Student: A phenylalanine sits at the end of a helix in this site, on a DUF3846 domain-containing protein from Streptomyces. How does the starting nanobody meet it?

The target is: MPTLLQNGYALRVEPTGGFRLLDWDADTCPQDALGADQVRSVDLTTQLIMWTDELAVPLGLPANAPARQLLHAYQANPTPVCGVAVFTGSTRAGALLGLTEDQALMLVDRYFNRHRDVPRPRR

The starting binder is: DVQLVESGGGLVQAGGSLRLSCAASGFNVSFWKDYWGRQAPGKGREWVSDIWVGSGKIYYASSVKGRFTISRDNAKNTLYLQMNNLKPEDTALYYCVKFVLSGDLITAVWGQGTQVTVSS

Folding the sequences together gives this model.
């Protein structure tokens, strides 16, 4: 019987602005979620990790403005993000976990709330 | 296809109350989260309150906590914002956002907004 997973997601953020909610289980890894052989991680909090392709900059992959914007909640001057970014959780000891639903949607909410073009009332 | 129909805005005296509604129409899709935002003239957008569909947790911005109450009627697929003790500073275009999942793609659906004007 499969275990009850409370951390069953990853958030994939594409340079084009797509946000995808991936299923995350014991067989999922950052390499597969990114489509990359070598990955780089950045600890954003003790419970939140961003993953990127380690070769994204040398390969000239496109800038990921949506992912960089999310980093503003965690870094005063976010470094550039290139290529796809994947967000996962972690234990305090650094073991890889998926995100909870709340964590995934908090990230989405931060982006959409900060970059929405809200129509102004017409006068 | 999800369409949002907002109502309940208007002109009210300071200290008064309004109840905003956001009805989702069209074919039902999965919803992750519903929320209310507002935008005052010449200012940026401000998150006001949200309710998380899965957990049921509710959060408020500090500027409205204790005065505003978010709620949801699942049978009617309608989100509400009860606004009490309104202040001139609450004057804004109030809008709802619903998050839906199209395949694995997270998509925000936006209402047009309803104007709330609080006179002193």
């Amino acid at each position: 019987m499969p275990t009850l997973l409370q951390n069953g997601y990853a958030l994939r953020v594409e340079p084009t602005g797509g946000f995808r909610l991936l299923d995350w289980d014991a067989d999922t890894c950052p390499q597969d979620a990114l489509g990359a052989d070598q990955v780089r991680s950045v600890d954003l909090t003790t419970q939140l990790i961003m993953w990127t392709d380690e070769l994204a900059v040398p390969l000239g992959l496109p800038a990921n403005a949506p992912a960089r914007q999310l980093l503003h909640a965690y870094q005063a001057n976010p470094t550039p993000v290139c290529g796809v970014a994947v967000f996962t959780g972690s234990t305090r000891a650094g073991a890889l976990l998926g995100l909870t639903e709340d964590q995934a949607l908090m990230l989405v909410d931060r982006y959409f709330n900060r970059h929405r073009d809200v129509p102004r009332p017409r006068r | 296809d999800v369409q949002l129909v907002e109502s309940g805005g208007g002109l009210v005296q300071a200290g008064g109350s309004l109840r905003l509604s956001c009805a989702a129409s069209g074919f039902n899709v999965s919803f992750w989260k519903d929320y209310w935002g507002r935008q005052a003239p010449g200012k940026g957008r401000e998150w006001v309150s949200d309710i998380w569909v899965g957990s049921g947790k509710i959060y408020y911005a500090s500027s409205v906590k204790g005065r505003f109450t978010i709620s949801r009627d699942n049978a009617k697929n309608t989100l509400y914002l009860q606004m009490n003790n309104l202040k001139p500073e609450d004057t804004a275009l109030y809008y709802c956002v619903k998050f839906v999942l199209s395949g694995d793609l997270i998509t925000a659906v936006w209402g047009q907004g309803t104007q709330v004007t609080v006179s002193s």

Tutor: That is target Phe112, and the binder's CDR3 covers it while also pairing, backbone to backbone, with a target strand at Phe19 and Leu21. CDR1 and CDR2 face the helix, which mixes hydrophobic and acidic side chains. Numbering runs sequentially along each chain, not by an antibody scheme. All structures and binding changes here are computed, not measured.

Student: What does S30R do in CDR1?

Tutor: It is predicted to improve binding. Binder Ser30 has no stable contact, whereas arginine forms a salt bridge with target Glu101 on the helix. The pose shifts and CDR3 loses contact with target Gly18, but the charge pair probably outweighs that. This becomes the working design.

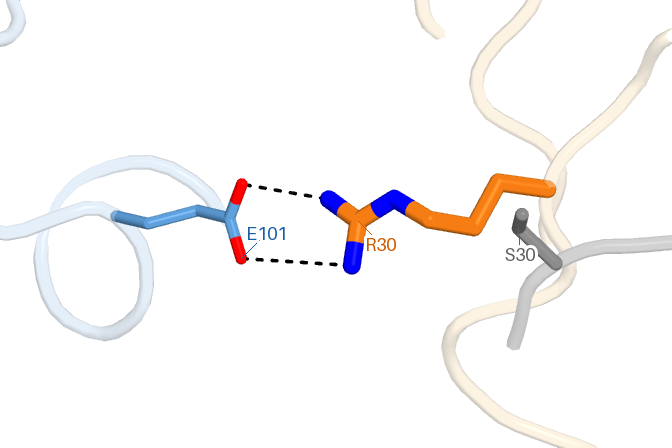
S30R beside target Glu101, with the old side chain gray, the new one orange and target residues blue. Throughout, dashed lines are the polar contacts of just the one model drawn; the text counts only contacts that most of the models share.

Student: And W32I+Y59F?

Tutor: The pair is expected to reduce affinity sharply, and is dropped. In CDR1, Trp32 rests against target Leu105 and Asp109, while isoleucine reaches only the leucine. In CDR2, phenylalanine loses Tyr59's contact with target Arg123. The pose also moves, and either edit could be responsible.

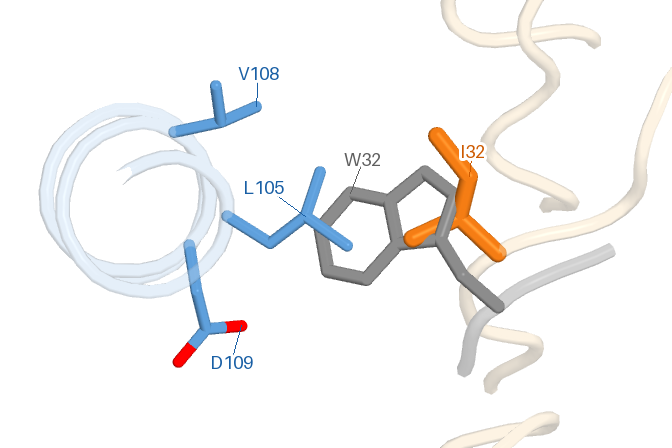
W32I with target Leu105, Val108 and Asp109.

Student: How about S55G+L105A?

Tutor: That is predicted to be neutral, so the working design stays. CDR2 position 55 makes no lasting contact either way. The binder's own Leu105, in CDR3, lies against target Arg20; alanine only grazes target Phe19 and Arg20 in a shifted pose, suggesting that the leucine contributes little.

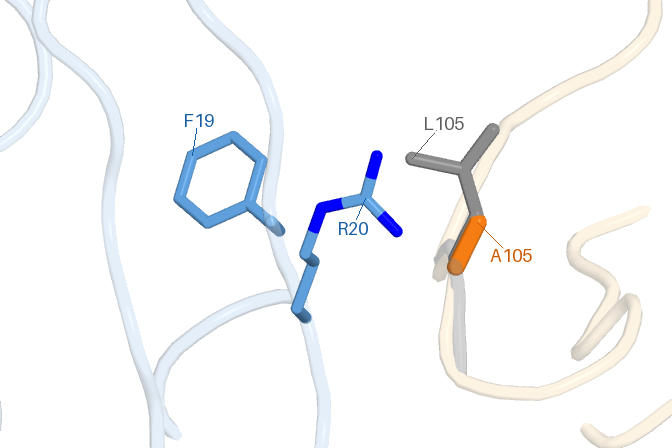
Binder L105A with target Phe19 and Arg20.

Student: What comes of T107M?

Tutor: Predicted affinity hardly changes, and the edit is not kept. Thr107 in CDR3 just brushes target Phe112, and methionine finds no steady partner, so there seems little to lose.

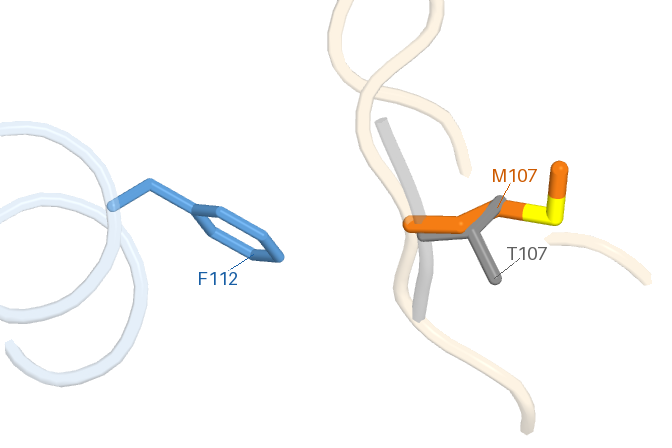
T107M near target Phe112.

Student: And Y59E+F99V?

Tutor: Together they are predicted to impair binding, and neither stays. Binder Glu59 loses the contact with target Arg123. In CDR3, Phe99 lies against target Phe112, whereas valine merely skims target Val108. Losing the aromatic pairing is a plausible cause, though this step does not isolate it.

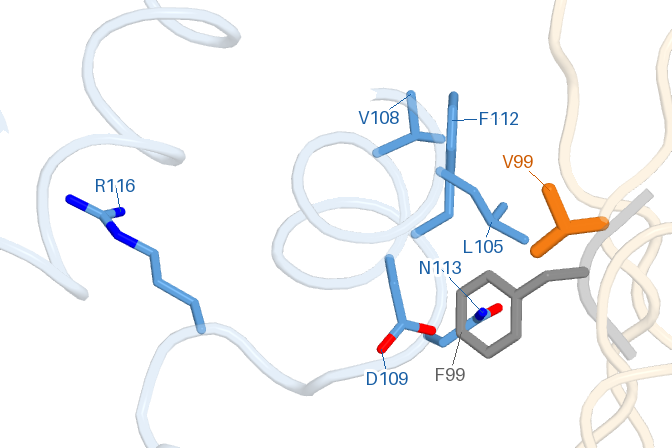
F99V among target residues including Val108 and Phe112.

Student: What happens with S55I+I106W?

Tutor: It is predicted to be strongly deleterious and is discarded. The variant cannot be placed reliably, so its contacts are unknown. Binder Ser55 has no steady partner, but Ile106 in CDR3 makes a backbone hydrogen bond to target Phe19 and nestles among Phe19, Leu21, Leu105 and Val108. Tryptophan may be too bulky for that space between strand and helix.

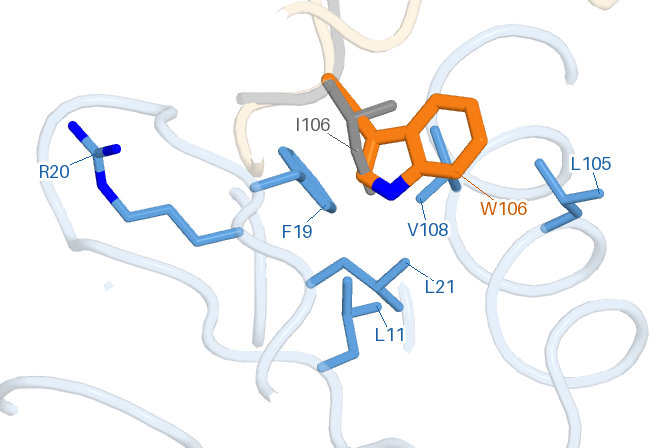
I106W with target Phe19, Leu21, Leu105, Val108 and their neighbors.

Student: What about Y59L+D104R?

Tutor: Affinity is expected to stay about level, leaving the working design unchanged. Binder Leu59 loses target Arg123. In CDR3, Asp104 forms a salt bridge with target Arg20; as the pose shifts, arginine pairs with target Asp23 instead and keeps the backbone hydrogen bond to Leu21. The new charge pair may compensate for the old.

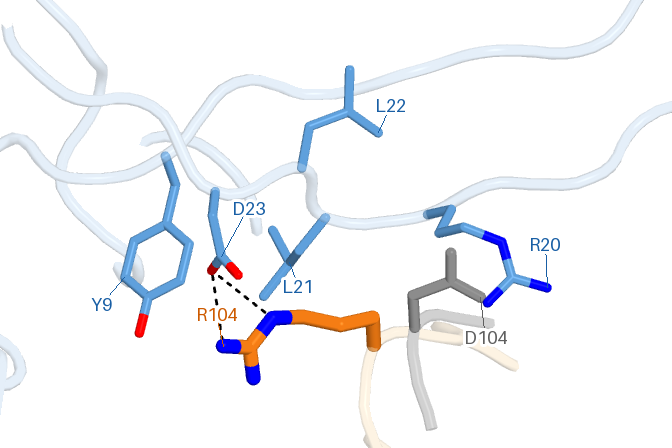
D104R near target Arg20, Leu21 and Asp23.

Student: And R30K?

Tutor: The swap is predicted to be neutral. Lysine also bridges to target Glu101 despite a shifted pose, so either long, positive side chain seems to serve. The binder keeps Arg30.

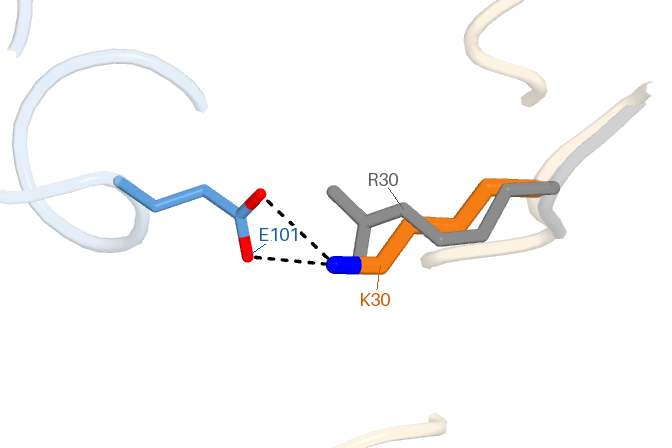
R30K beside target Glu101.

Student: What does W32I do alone?

Tutor: It is expected to reduce affinity, so binder Trp32 stays. Again the pose moves, with target Leu105 retained and Asp109 lost. Isoleucine, which branches close to the backbone, may fit this helix face poorly. The predicted loss is larger alongside Y59F, suggesting that edit adds a cost there.

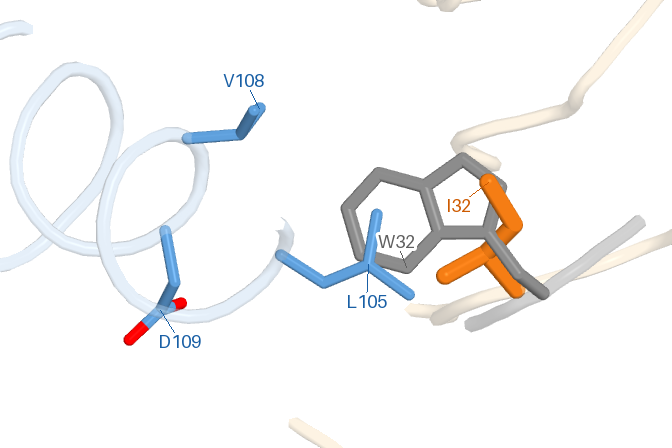
W32I against target Leu105, Val108 and Asp109.

Student: How does F99Y+L105F fare?

Tutor: It is expected to enhance affinity and becomes the working design. Binder Tyr99 keeps target Phe112, adds packing against target Leu105, Val108 and Asp109, and hydrogen-bonds to that aspartate. A ring with a hydroxyl suits such a mixed surface. Binder Phe105 covers target Gly18 as well as Arg20. In the shifted pose, binder Tyr35 bonds to the backbone of target Phe112, and binder Lys57 pairs with target Asp102. Neither edit can take sole credit.

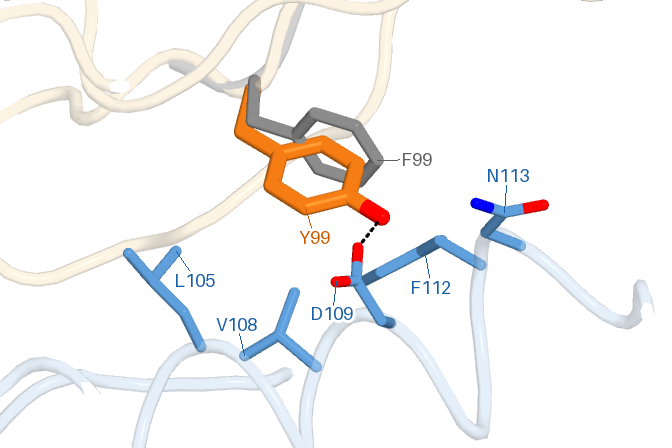
F99Y near target Val108, Asp109 and Phe112, with the old binder laid onto the new pose.

Student: And Y99K+I106Y?

Tutor: This is predicted to impair binding severely and is set aside. No dependable pose emerges. Lysine removes the ring that meets target Phe112, and tyrosine may crowd the space beside target Phe19, but both explanations are inferences.

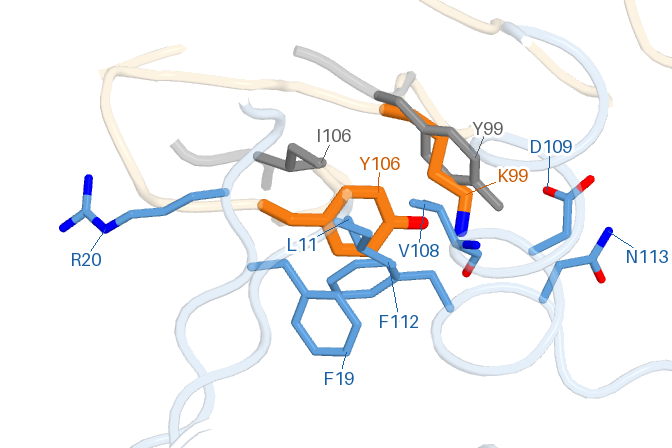
Y99K+I106Y laid onto the earlier pose, near target Phe19, Asp109 and Phe112.

Student: What about W32P+Y35D?

Tutor: A large drop in affinity is expected, so neither is kept. In the working design, Trp32 touches target Leu21, Ala104, Leu105 and Val108 and hydrogen-bonds to Glu101; proline holds none of these. Binder Asp35 bonds to target Asn113 instead of the Phe112 backbone, and brings negative charge near target Asp109, which probably repels it.

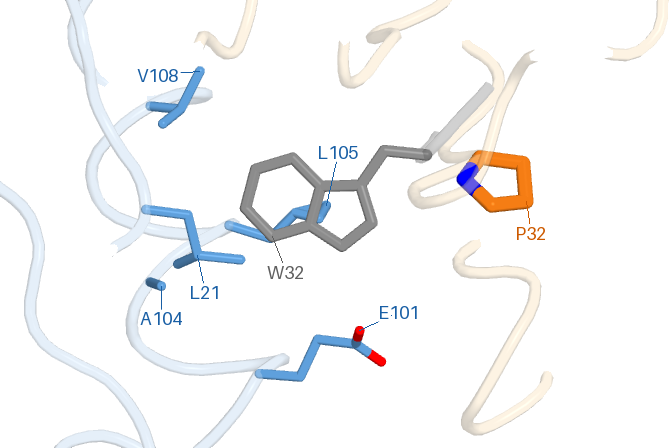
W32P with target Leu21, Glu101, Ala104, Leu105 and Val108.

Student: And Y99N?

Tutor: It is predicted to be deleterious, and binder Tyr99 remains. Asparagine still touches target Phe112 but loses Leu105, Val108 and the hydrogen bond to Asp109. The pose shifts, costing binder Trp32 some contacts too. Polarity without the ring's reach appears insufficient.

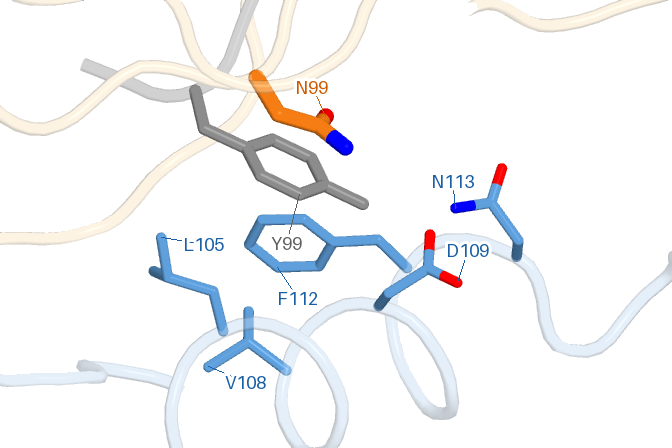
Y99N near target Leu105, Val108, Asp109 and Phe112.

Student: What does S55Y+D104W do?

Tutor: It is expected to reduce affinity greatly and is dropped. Binder Tyr55 gains contact with target Asp102, but binder Trp104 keeps only the backbone bond to target Leu21, and the pose moves. Giving up the salt bridge to target Arg20 without a replacement may be the cost.

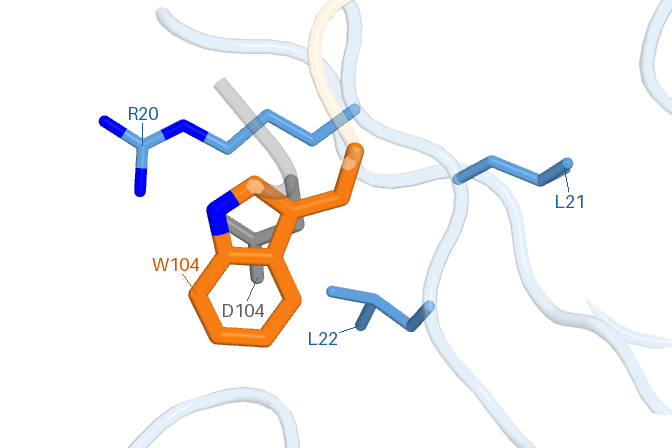
D104W beside target Arg20, Leu21 and Leu22.

Student: How about Y99F+D104E?

Tutor: The pair is predicted to be highly deleterious, so the working design stands. Binder Glu104 preserves aspartate's contacts, while Phe99 retains only target Phe112 and cannot hydrogen-bond to Asp109. The pose shifts, pulling binder Trp32 from target Leu21 and Ala104. The missing hydroxyl, the longer acid or both could matter.

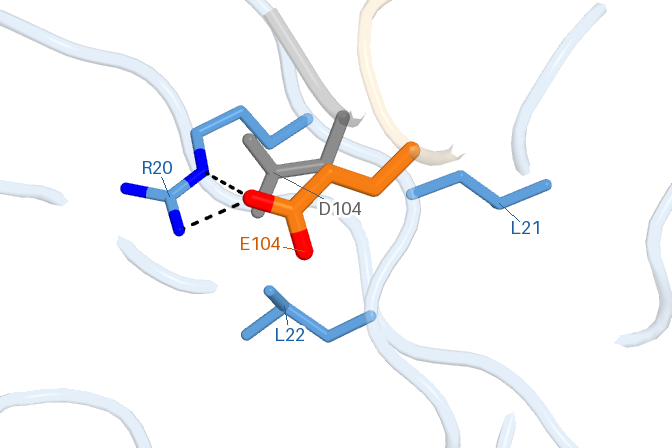
D104E beside target Arg20, Leu21 and Leu22.

Student: And W32L+W52M?

Tutor: This step is predicted to be beneficial, and both edits enter the working design. Binder Leu32 keeps only target Leu105. In CDR2, Met52 retains tryptophan's contacts with target Asp102 and Leu105 and adds Met106. Binder Arg30 regains its bridge to target Glu101, and binder Ser55 bonds to target Asp102, although CDR3 loses some packing. Smaller hydrophobic side chains may let these loops settle against the helix, but their contributions cannot be separated.

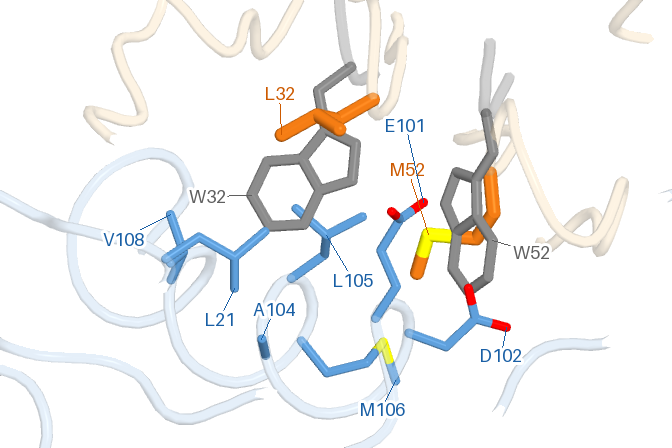
W32L+W52M near target Glu101, Asp102, Leu105 and Met106.

Student: What comes of Y99H+D104L?

Tutor: It is predicted to impair binding heavily and is not adopted. Without a trustworthy pose, only the old contacts offer clues: leucine cannot form a salt bridge with target Arg20, and histidine may not span target Val108, Asp109 and Phe112 as tyrosine does.

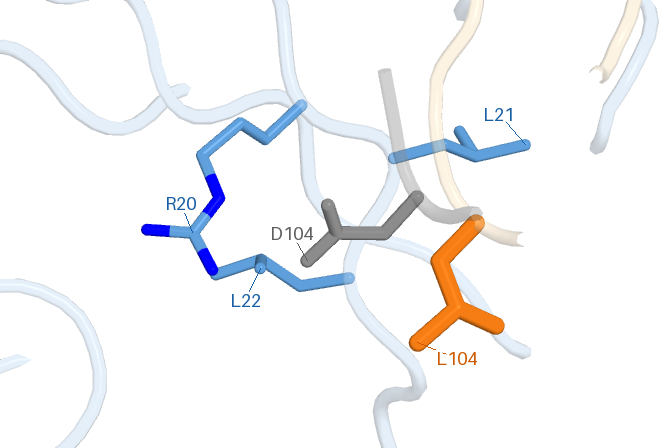
D104L laid onto the earlier pose, with target Arg20, Leu21 and Leu22.

Student: And L101F?

Tutor: Affinity is expected to fall steeply, so Leu101 stays in CDR3. Both side chains touch target Leu21, and that contact does not explain the result. The pose shifts, parting binder Tyr35 from target Asn113 and binder Trp47 from target Arg116, so the larger ring may displace the binder.

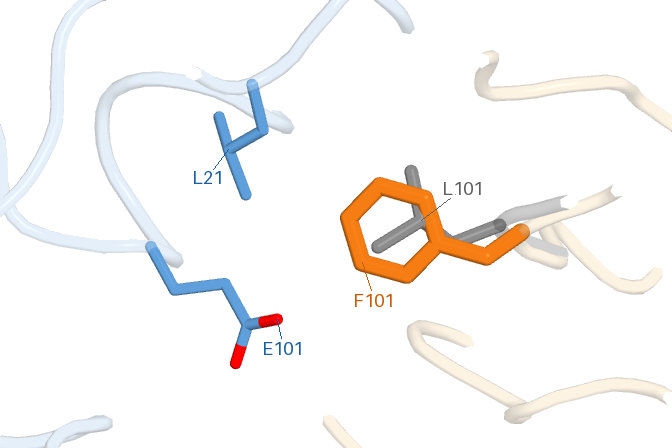
L101F near target Leu21 and Glu101, with the old binder laid onto the new pose.

Student: Which design ranks highest overall?

Tutor: The one carrying S30R+W32L+W52M+F99Y+L105F, which is predicted to bind far better than the start.

Its sequence is: DVQLVESGGGLVQAGGSLRLSCAASGFNVRFLKDYWGRQAPGKGREWVSDIMVGSGKIYYASSVKGRFTISRDNAKNTLYLQMNNLKPEDTALYYCVKYVLSGDFITAVWGQGTQVTVSS

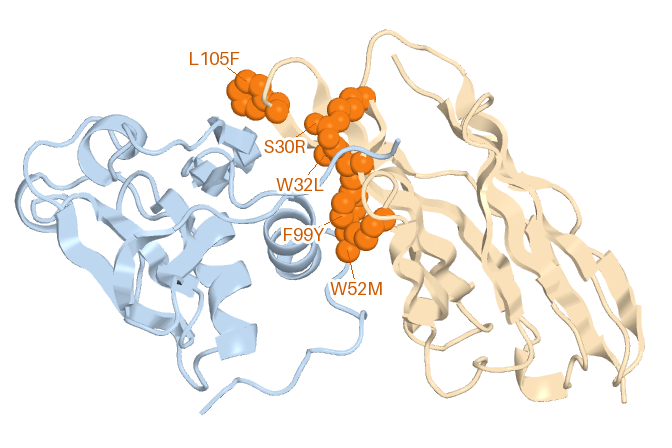
The whole final complex, with the target pale blue, the binder pale orange and side chains differing from the start as orange spheres.

Student: So what does this target want from a binder?

Tutor: Along the helix, the predictions favor binder Tyr99 against target Phe112 and Asp109, and arginine or lysine at binder position 30 opposite target Glu101. They favor binder Leu32 and Met52 together over the hydrophobic patch around target Leu105, with binder Tyr35 bonding at the helix end.

Along the strand, they favor backbone pairing through binder Asp104 and Ile106, with a charge at 104 that finds a partner and moderately sized aliphatic side chains at 101 and 106. Binder Phe105 is favored in company with Tyr99, while position 107 seems more tolerant.

They disfavor isoleucine at binder position 32, small side chains at 99 and phenylalanine at 101. On the less certain evidence of paired edits, they also disfavor proline at 32, an acid at 35, uncharged residues at 104 and large aromatics at 106.